The target is a bacterial muconolactone isomerase domain-containing protein, and the binder is an 87-residue minibinder.

Target sequence: MIAIGHLTESGLSPTDRHSVMLQEVPATLKLYLDGKIDQWFAKPDQTGVIFILNVTDVEEAKNLLEALPLGIAGMMEFDLIPVGPLSPLRMLIS

Starting binder sequence, the first parent sequence: SGEAEEALSEEAREAKKKLLELLKIMKDLLKKAGSSKAEKIEEMIRFFEEGDDDPGAGDILYNWMASDPEVKKVLREAKKIYLAERQ

Here is the predicted structure of the unmutated complex.
């Protein structure tokens, strides 16, 4: 699953975000170590983040991301895009 | 309630402990590679251990892990080492 994170109006304020980011970094890394986050990337416009999640259930993904400190603070919101494997390509070969 | 806040605080403390263990592995890998980023990681370890008044440290580390190819490669290796020691 792909999660596209958007900083909200309050999340774009560096002063307001700084204290939350001290909690956000370890919380995000815990999801990474637990295998829930596979990769993450900064958006080039610096307005958010993209997560590649090892989670297939949309409600589970939403709950995990909304429980992060930025989510609790209302400083980041996520758009979730379910993605699947390239299974049709294998069937085309056979 | 205060019980929920205490549980959240304990979970946050455990996450911080795991972060620090991972950063120490990353520092050692960067130092072995001769990267000057090892010194910056050591500075970040101090910020998270001592609760320094550097308000930007969280943003800096978050953006490094999200954007810097060297840091991302080292983070992946450090995760493998961290998990191997726990499994």
């Amino acid at each position: 699953m792909i999660a596209i994170g958007h900083l909200t109006e309050s999340g774009l304020s560096p002063t307001d975000r700084h204290s939350v980011m001290l909690q956000e970094v370890p919380a995000t890394l815990k999801l990474y170590l637990d295998g829930k986050i596979d990769q993450w990337f900064a958006k080039p416009d610096q307005t958010g983040v993209i997560f590649i999640l090892n989670v297939t259930d949309v409600e589970e993904a939403k709950n995990l991301l909304e429980a992060l400190p930025l989510g609790i603070a209302g400083m980041m919101e996520f758009d979730l895009i379910p993605v699947g494997p390239l299974s049709p390509l294998r069937m085309l070969i056979s | 309630s205060g019980e929920a806040e205490e549980a959240l605080s304990e979970e946050a403390r455990e996450a911080k402990k795991k972060l620090l263990e991972l950063l120490k592995i990353m520092k050692d890998l960067l130092k072995k590679a001769g990267s000057s980023k090892a010194e910056k990681i050591e500075e970040m370890i101090r910020f998270f251990e001592e609760g320094d008044d550097d308000p930007g440290a969280g943003d800096i580390l978050y953006n490094w892990m999200a954007s810097d190819p060297e840091v991302k490669k080292v983070l992946r290796e450090a995760k493998k080492i961290y998990l191997a020691e726990r499994q």

The structures, contacts and changes in binding described here are all computed by a model; none has been measured.

The first step combines G56->K, D59->L and A66->F. In the parent sequence, G56 lies in a loop and only grazes target H18. On helix 3, D59 forms a salt bridge with target R17, and A66 sits against target F41 and A42. The triple variant is inferior by the score, so the parent sequence stays. F66 reaches more of the target, adding W40, V49 and F51, but L59 has only H18 to lean on and K56 finds no lasting partner. Losing the charge pair with R17 may outweigh the added aromatic contact, though the three substitutions are not separated.

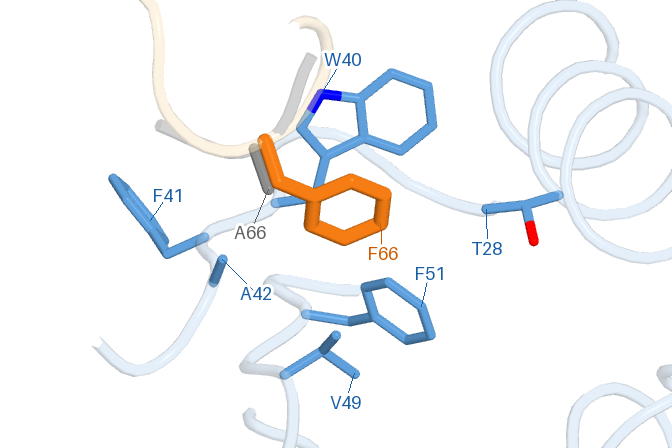
Close-up of A66->F, with the old side chain in gray, the new one in orange and target residues T28, W40, F41, A42, V49 and F51 in blue. Here and below, any dashes link polar atoms that lie close in one sampled model; the discussion ignores those that don't recur across predictions.

The next step takes K18->Q on helix 1, G56->Y in the loop and Y82->H on helix 4. K18 and Y82 both lie against target L33, while G56 offers little beyond a graze of H18. Predicted binding is essentially unchanged, and the parent sequence is kept. Q18 and H82 still rest on L33, and Y56 now covers target P14 and H18. The ring at 56 plausibly helps by adding surface, but any gain may be offset by the other two substitutions.

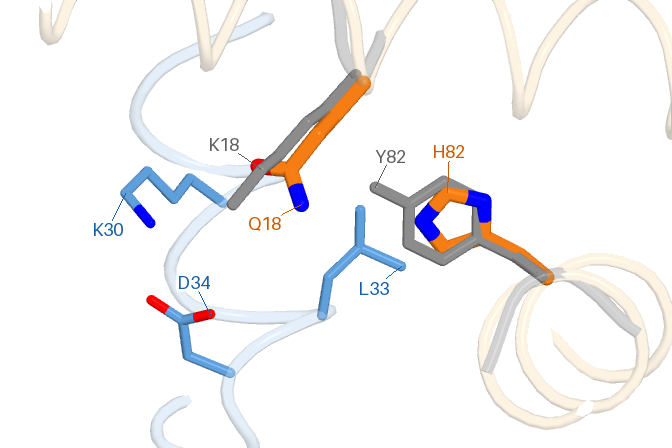
Close-up of K18->Q and Y82->H, with target residues K30, L33 and D34.

E11->G, G56->A and L83->E come together in the following step. E11 on helix 1 has no lasting target contact, G56 is the loop residue near H18, and L83 on helix 4 only skims target L33. The score hardly moves, and the parent sequence remains in place. A56 makes a fuller contact with H18, while positions 11 and 83 are as uninvolved as before. A methyl group is probably too small an addition to matter much here.

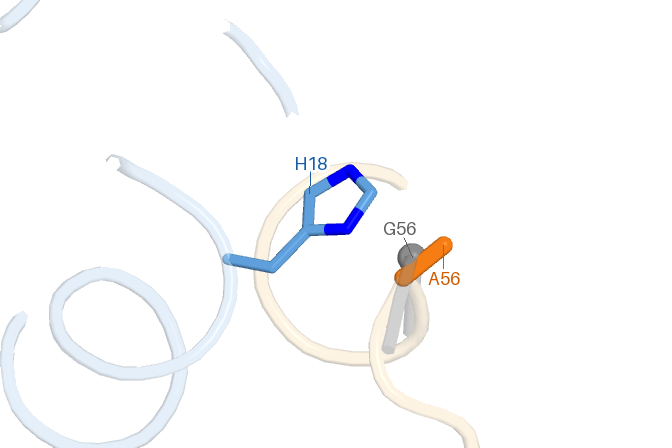
Close-up of G56->A, with target residue H18.

Another step pairs E11->R with K79->H. Position 11 is again away from the target, but K79, on helix 4, uses its side chain to hydrogen-bond to the backbone of target Y32 and also lies along Y32 and L33. The pair is predicted to diminish binding by a large margin, and the parent sequence stands. H79 keeps only L33. R76 picks up a hydrogen bond to Y32, yet helix 1 loses contacts through L19 and L22. The shorter histidine probably cannot replace the lysine, although E11->R is not ruled out as a contributor.

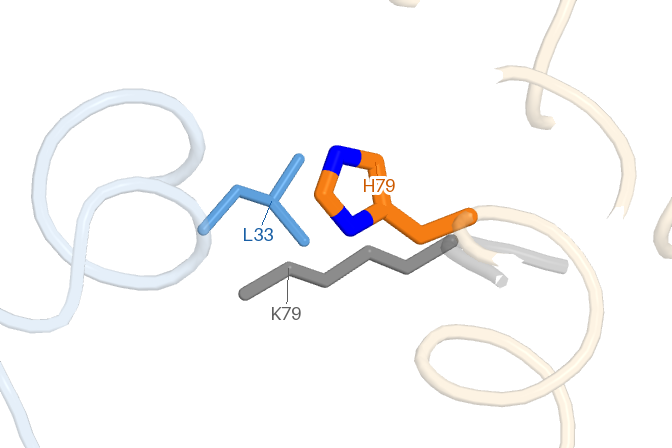
Close-up of K79->H, with the old binder laid onto the new pose and target residue L33 drawn.

This step joins A57->G, Y62->Q and K79->T. A57 just brushes target L22. Y62, on helix 3, is buried among target M21, E24, V25, T28 and V49, and K79 has its hydrogen bond to the Y32 backbone. The variant ranks worse, leaving the parent sequence unchanged. Q62 retains only M21 and V25, and T79 still touches Y32 and L33 but without the hydrogen bond. Swapping a large aromatic ring for a smaller polar group likely costs buried contact, with the loss at 79 a second candidate.

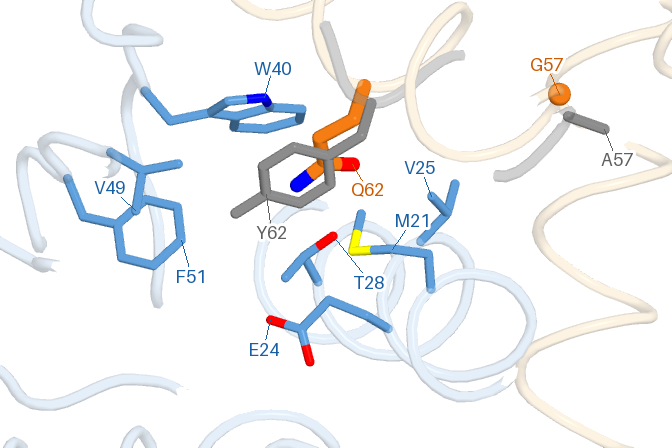
Close-up of Y62->Q and A57->G, with target residues M21, E24, V25, T28, W40, V49 and F51.

Three helix 4 positions change at once in K72->I, L75->G and K79->W. K72's side chain hydrogen-bonds to the backbone of target W40 and the residue rests on F41; L75 fills space beside Y32 and W40; K79 plays the role already described. The result is predicted to bind more weakly, so the parent sequence carries on. The binder shifts on the target: W79 moves to P26, L29 and K30, bonding to the P26 backbone, while I72 meets Y32 and W40 and G75 contributes almost nothing. Losing two lysine hydrogen bonds and a leucine side chain together plausibly undermines the original placement.

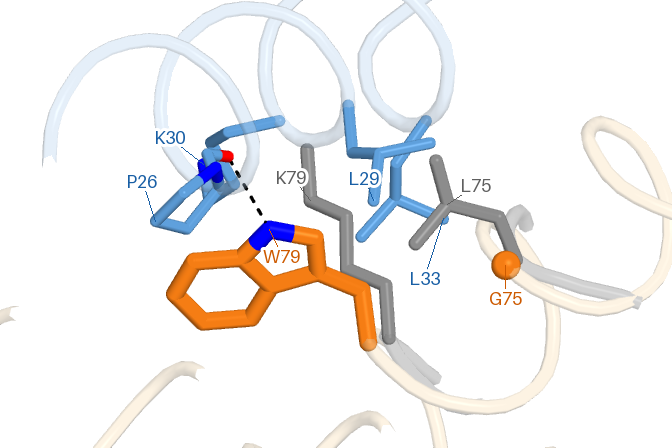
Close-up of K79->W and L75->G, with the old binder laid onto the new pose and target residues P26, L29, K30 and L33 drawn.

A15->M on helix 1 and L75->V on helix 4 make up the next step. A15 fits against target P26 and K30, and L75 against Y32 and W40. Together they are inferior by the score, and the parent sequence holds. M15 now touches A27 and K30 instead of P26, V75 loses W40, and neighbouring L19 and L22 give up contacts. A longer side chain at 15 may crowd a close-fitting helix, while the smaller valine leaves less to cover W40; which matters more is unknown.

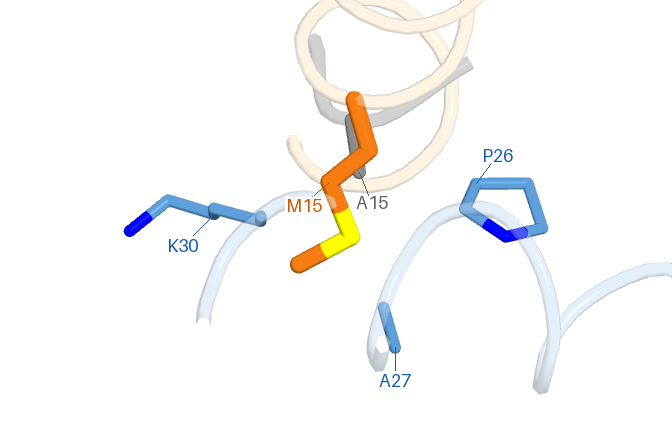
Close-up of A15->M, with target residues P26, A27 and K30.

D59->K and K79->M are paired here. D59 holds the salt bridge with target R17, and K79 the hydrogen bond to the backbone of Y32. The variant ranks far worse, and the parent sequence is retained. The model cannot settle on a trustworthy placement, so no new contacts can be read. Lysine at 59 would bring positive charge towards a positive arginine, and methionine cannot make lysine's hydrogen bond; either could contribute.

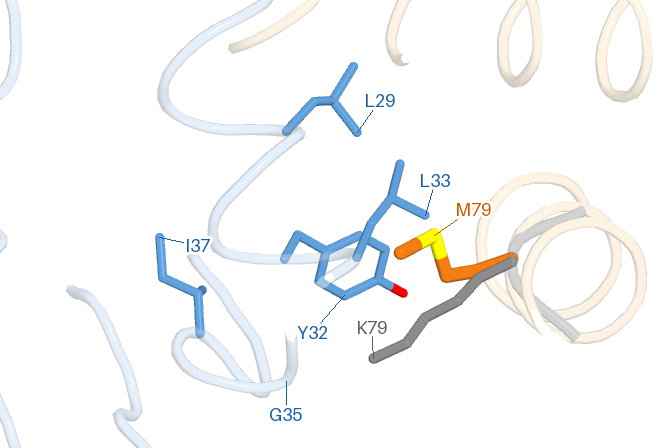
Close-up of K79->M, with the variant laid onto the earlier design's pose and target residues L29, Y32, L33, G35 and I37 drawn.

The next step brings Y62->Q, M65->L and K79->N. Y62 is the buried ring on helix 3, M65 sits one turn further on against target L29 and W40, and K79 anchors to Y32. Binding is predicted to diminish, and the parent sequence does not change. Q62 gains a hydrogen bond to T28 but loses E24 and V49, L65 only skims its old neighbours, and N79 is left with L33. The pose also shifts. One new polar contact probably does not repay the buried surface given up, though the three effects are entangled.

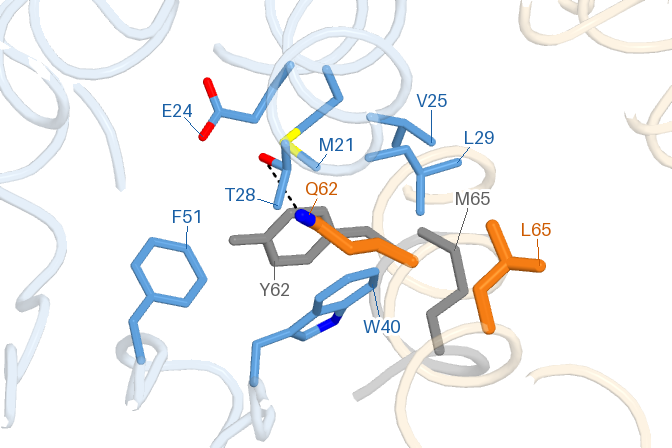
Close-up of Y62->Q and M65->L, with target residues M21, E24, V25, T28, L29, W40 and F51.

G56->Y returns, this time with W64->M. G56 still only grazes H18, and W64, on helix 3, has no lasting contact with the target. This pair ranks better and becomes the new parent sequence. Y56 lies over P14, T15 and H18, D59 adds contact with M21, and the backbone of M65 hydrogen-bonds to W40. The tyrosine's broad ring likely supplies surface that glycine lacks, but a share for W64->M remains possible, since M64 does not touch the target and the contacts cannot show what it does.

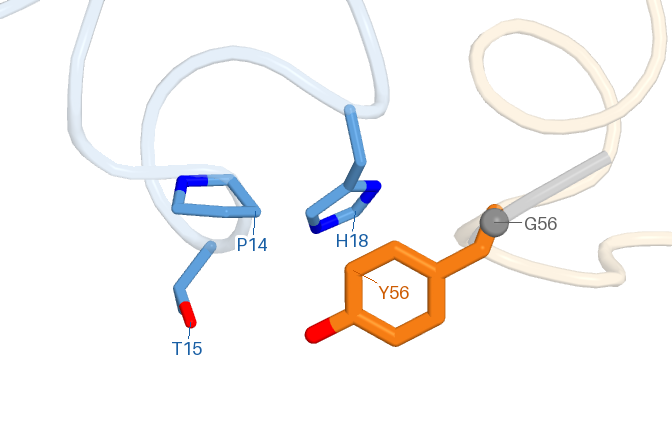
Close-up of G56->Y, with target residues P14, T15 and H18.

Now A57->Y, D59->A and S67->L are introduced, all on helix 3. A57 and S67 barely meet the target, at L22 and A42 respectively, whereas D59 pairs with R17 and touches M21. The triple variant is far inferior by the score, and the parent sequence with Y56 and M64 stays. L67 gains contact with A42 and A59 touches H18 and M21, but the salt bridge is gone, Y57 finds no stable contact and Y56 loses P14. The missing negative charge is a likely part of the cost, alongside possible crowding from Y57.

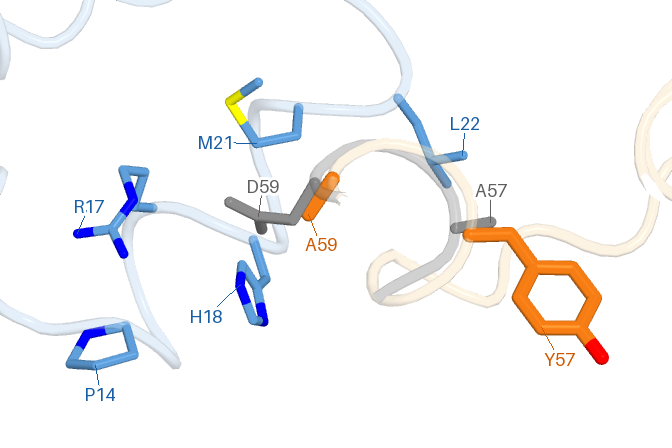
Close-up of D59->A and A57->Y, with target residues P14, R17, H18, M21 and L22.

K18->F, L22->F and F48->Y form another step. On helix 1, K18 touches L33 and L22 touches L29 and L33; F48, on helix 2, rests on target L22. The score is about level, so the parent sequence is not replaced. F18 spreads over P26, L29, K30 and L33, F22 keeps its contacts, and Y48 adds a hydrogen bond to the backbone of target L22. However, L19 loses L29 and Y56 loses H18, so gains and losses may roughly cancel.

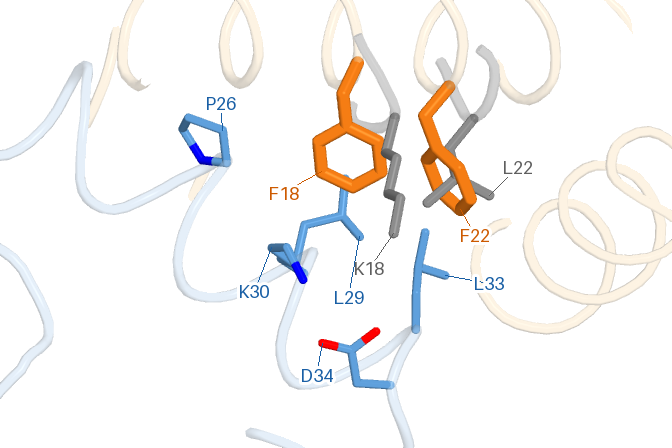
Close-up of K18->F and L22->F, with target residues P26, L29, K30, L33 and D34.

F48->Y appears again, now beside K17->R on helix 1 and E85->R on helix 4. F48 rests on target L22, and neither K17 nor E85 has a lasting target contact. The combination is predicted to bind more tightly and becomes the parent sequence. Y48 hydrogen-bonds to the backbone of target L22 and also touches P26, while R17 and R85 stay clear of the target. Tyrosine keeps phenylalanine's ring and adds a polar hydroxyl, a plausible source of the gain, though the two arginines are not excluded.

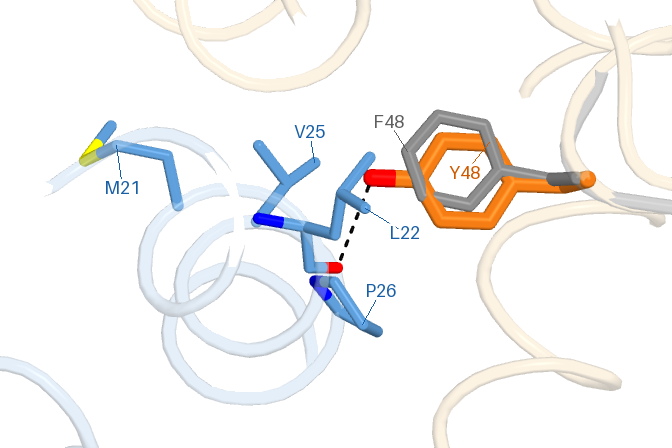
Close-up of F48->Y, with target residues M21, L22, V25 and P26.

The next step sets K16->I on helix 1 with L75->F on helix 4. K16 skims target P26, and L75 now lies against L29 and Y32. The pair ranks worse, and the parent sequence persists. I16 settles on P26 and F75 adds W40 to its neighbours, yet Y48 loses P26 and M65 loses L29. The extra contacts do not explain the drop; the bulkier ring may disturb nearby packing.

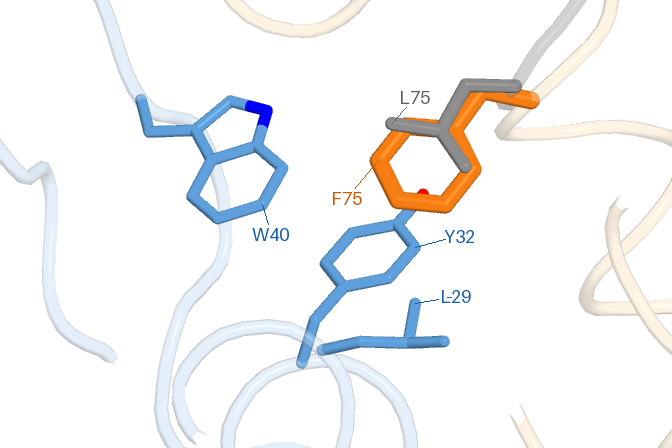
Close-up of L75->F, with target residues L29, Y32 and W40.

F47->V on helix 2, D59->E on helix 3 and K72->Q on helix 4 come next. F47 has no lasting target contact, D59 pairs with R17 and touches M21, and K72 hydrogen-bonds to the W40 backbone. Predicted binding is roughly level, so the parent sequence is kept. E59 preserves the salt bridge but not the M21 contact, Q72 keeps the hydrogen bond, and V47 just reaches target L22. Retaining the key charge and polar group probably explains why so little changes.

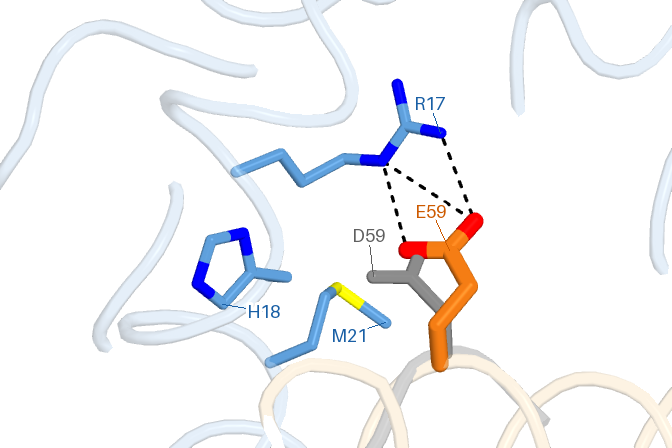
Close-up of D59->E, with target residues R17, H18 and M21.

K16->R, S36->K and F47->V are then combined. K16 touches P26 only lightly, while S36 and F47, both on helix 2, have no stable target partner. The score is nearly flat, and the parent sequence remains. R16 makes the same light contact, K36 stays clear of the target and V47 only brushes L22. A15 regains K30 while Y56 loses H18. These edge positions seem tolerant, at least when changed together.

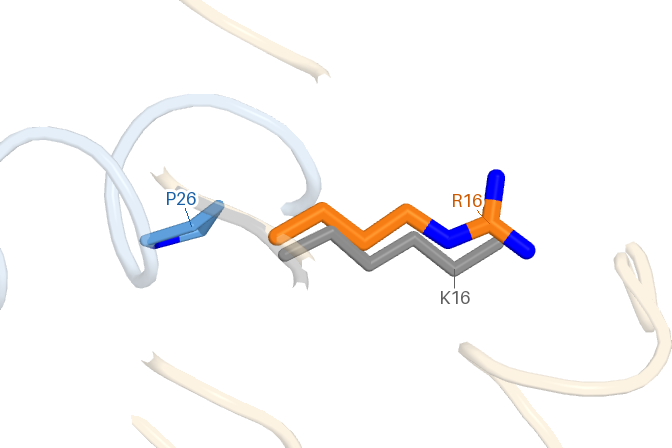
Close-up of K16->R, with target residue P26.

This step puts F47->Y with L61->E. F47 is again without a lasting contact, but L61, on helix 3, is set against target V25. The variant is predicted to bind more weakly, and the parent sequence is unchanged. E61 only grazes L22 and V25, Y47 gains nothing, and P55 and D59 lose contacts with H18 and M21. A charged group beside greasy side chains is the likeliest fault, since position 47 is otherwise remote from the target.

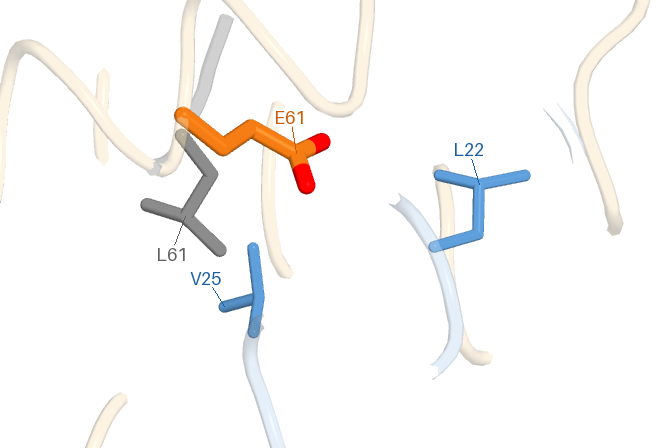
Close-up of L61->E, with target residues L22 and V25.

L22->V, S36->K and D59->E come together in this step. L22 touches target L29 and L33 from helix 1, S36 has no lasting contact, and D59 holds R17 and touches M21. The variant is superior by the score and becomes the parent sequence. V22 keeps both leucine contacts and E59 keeps the salt bridge, although M65 and L75 lose L29. A smaller side chain at 22 may fit more easily, but the contacts do not clearly explain the gain, and the three substitutions are not tested apart.

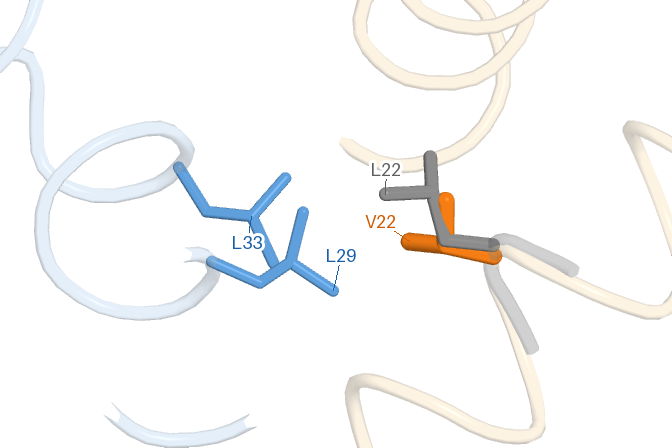
Close-up of L22->V, with target residues L29 and L33.

That last parent sequence is the best overall, and it ranks far better than the starting design. It carries K17->R, L22->V, S36->K, F48->Y, G56->Y, D59->E, W64->M and E85->R.

Final binder sequence: SGEAEEALSEEAREAKRKLLEVLKIMKDLLKKAGSKKAEKIEEMIRFYEEGDDDPYAGEILYNMMASDPEVKKVLREAKKIYLARRQ

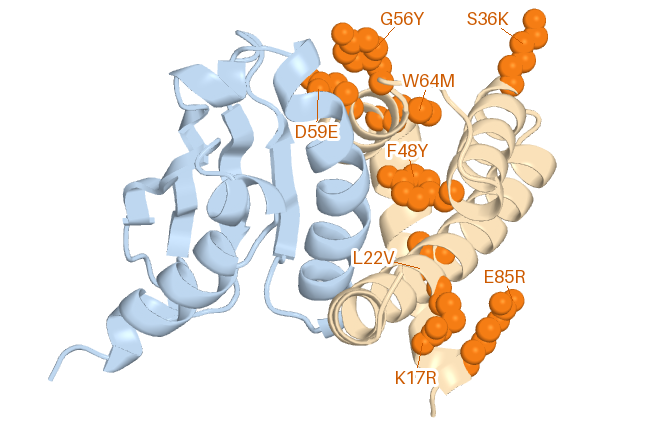
The whole final complex, with the target in pale blue, the binder in pale orange and the side chains that differ from the start shown as orange spheres.

The predictions favor a binder that covers the target's greasy helical face, running from M21 to L33, and its neighbouring strand at W40 to A42, while meeting a few polar points precisely. On helix 1, A15, L19 and V22 lie along P26, L29 and L33. Small or medium nonpolar side chains are the ones to keep here; methionine at 15 appears only in a weaker pair, while phenylalanine at 22 is tolerated in a neutral trio. On helix 3, L61 and Y62 fill the area around V25. Glutamate at 61 and glutamine at 62 appear only in weaker variants, so a nonpolar residue and a large aromatic ring respectively look preferable.

Position 59 wants a negative charge facing target R17: aspartate and glutamate both make the salt bridge, whereas every variant with leucine, lysine or alanine there ranks worse. Position 79 favors lysine, whose side chain reaches the Y32 backbone; all five replacements fall in losing combinations, though never alone. Position 72 needs a side chain that can hydrogen-bond to the W40 backbone, as lysine and glutamine do. Leucine is the safest choice at 75, since glycine, valine and phenylalanine all accompany losses.

Tyrosine suits 48, where it can bond to the L22 backbone, and 56, where it covers P14 and H18, although each also appears once in a neutral combination. What to avoid is burying charge against V25, removing the acid opposite R17, or trading K79 for extra contact elsewhere. More contact is not enough in itself: A66->F and L75->F both touch more of the target, yet both belong to variants that rank worse.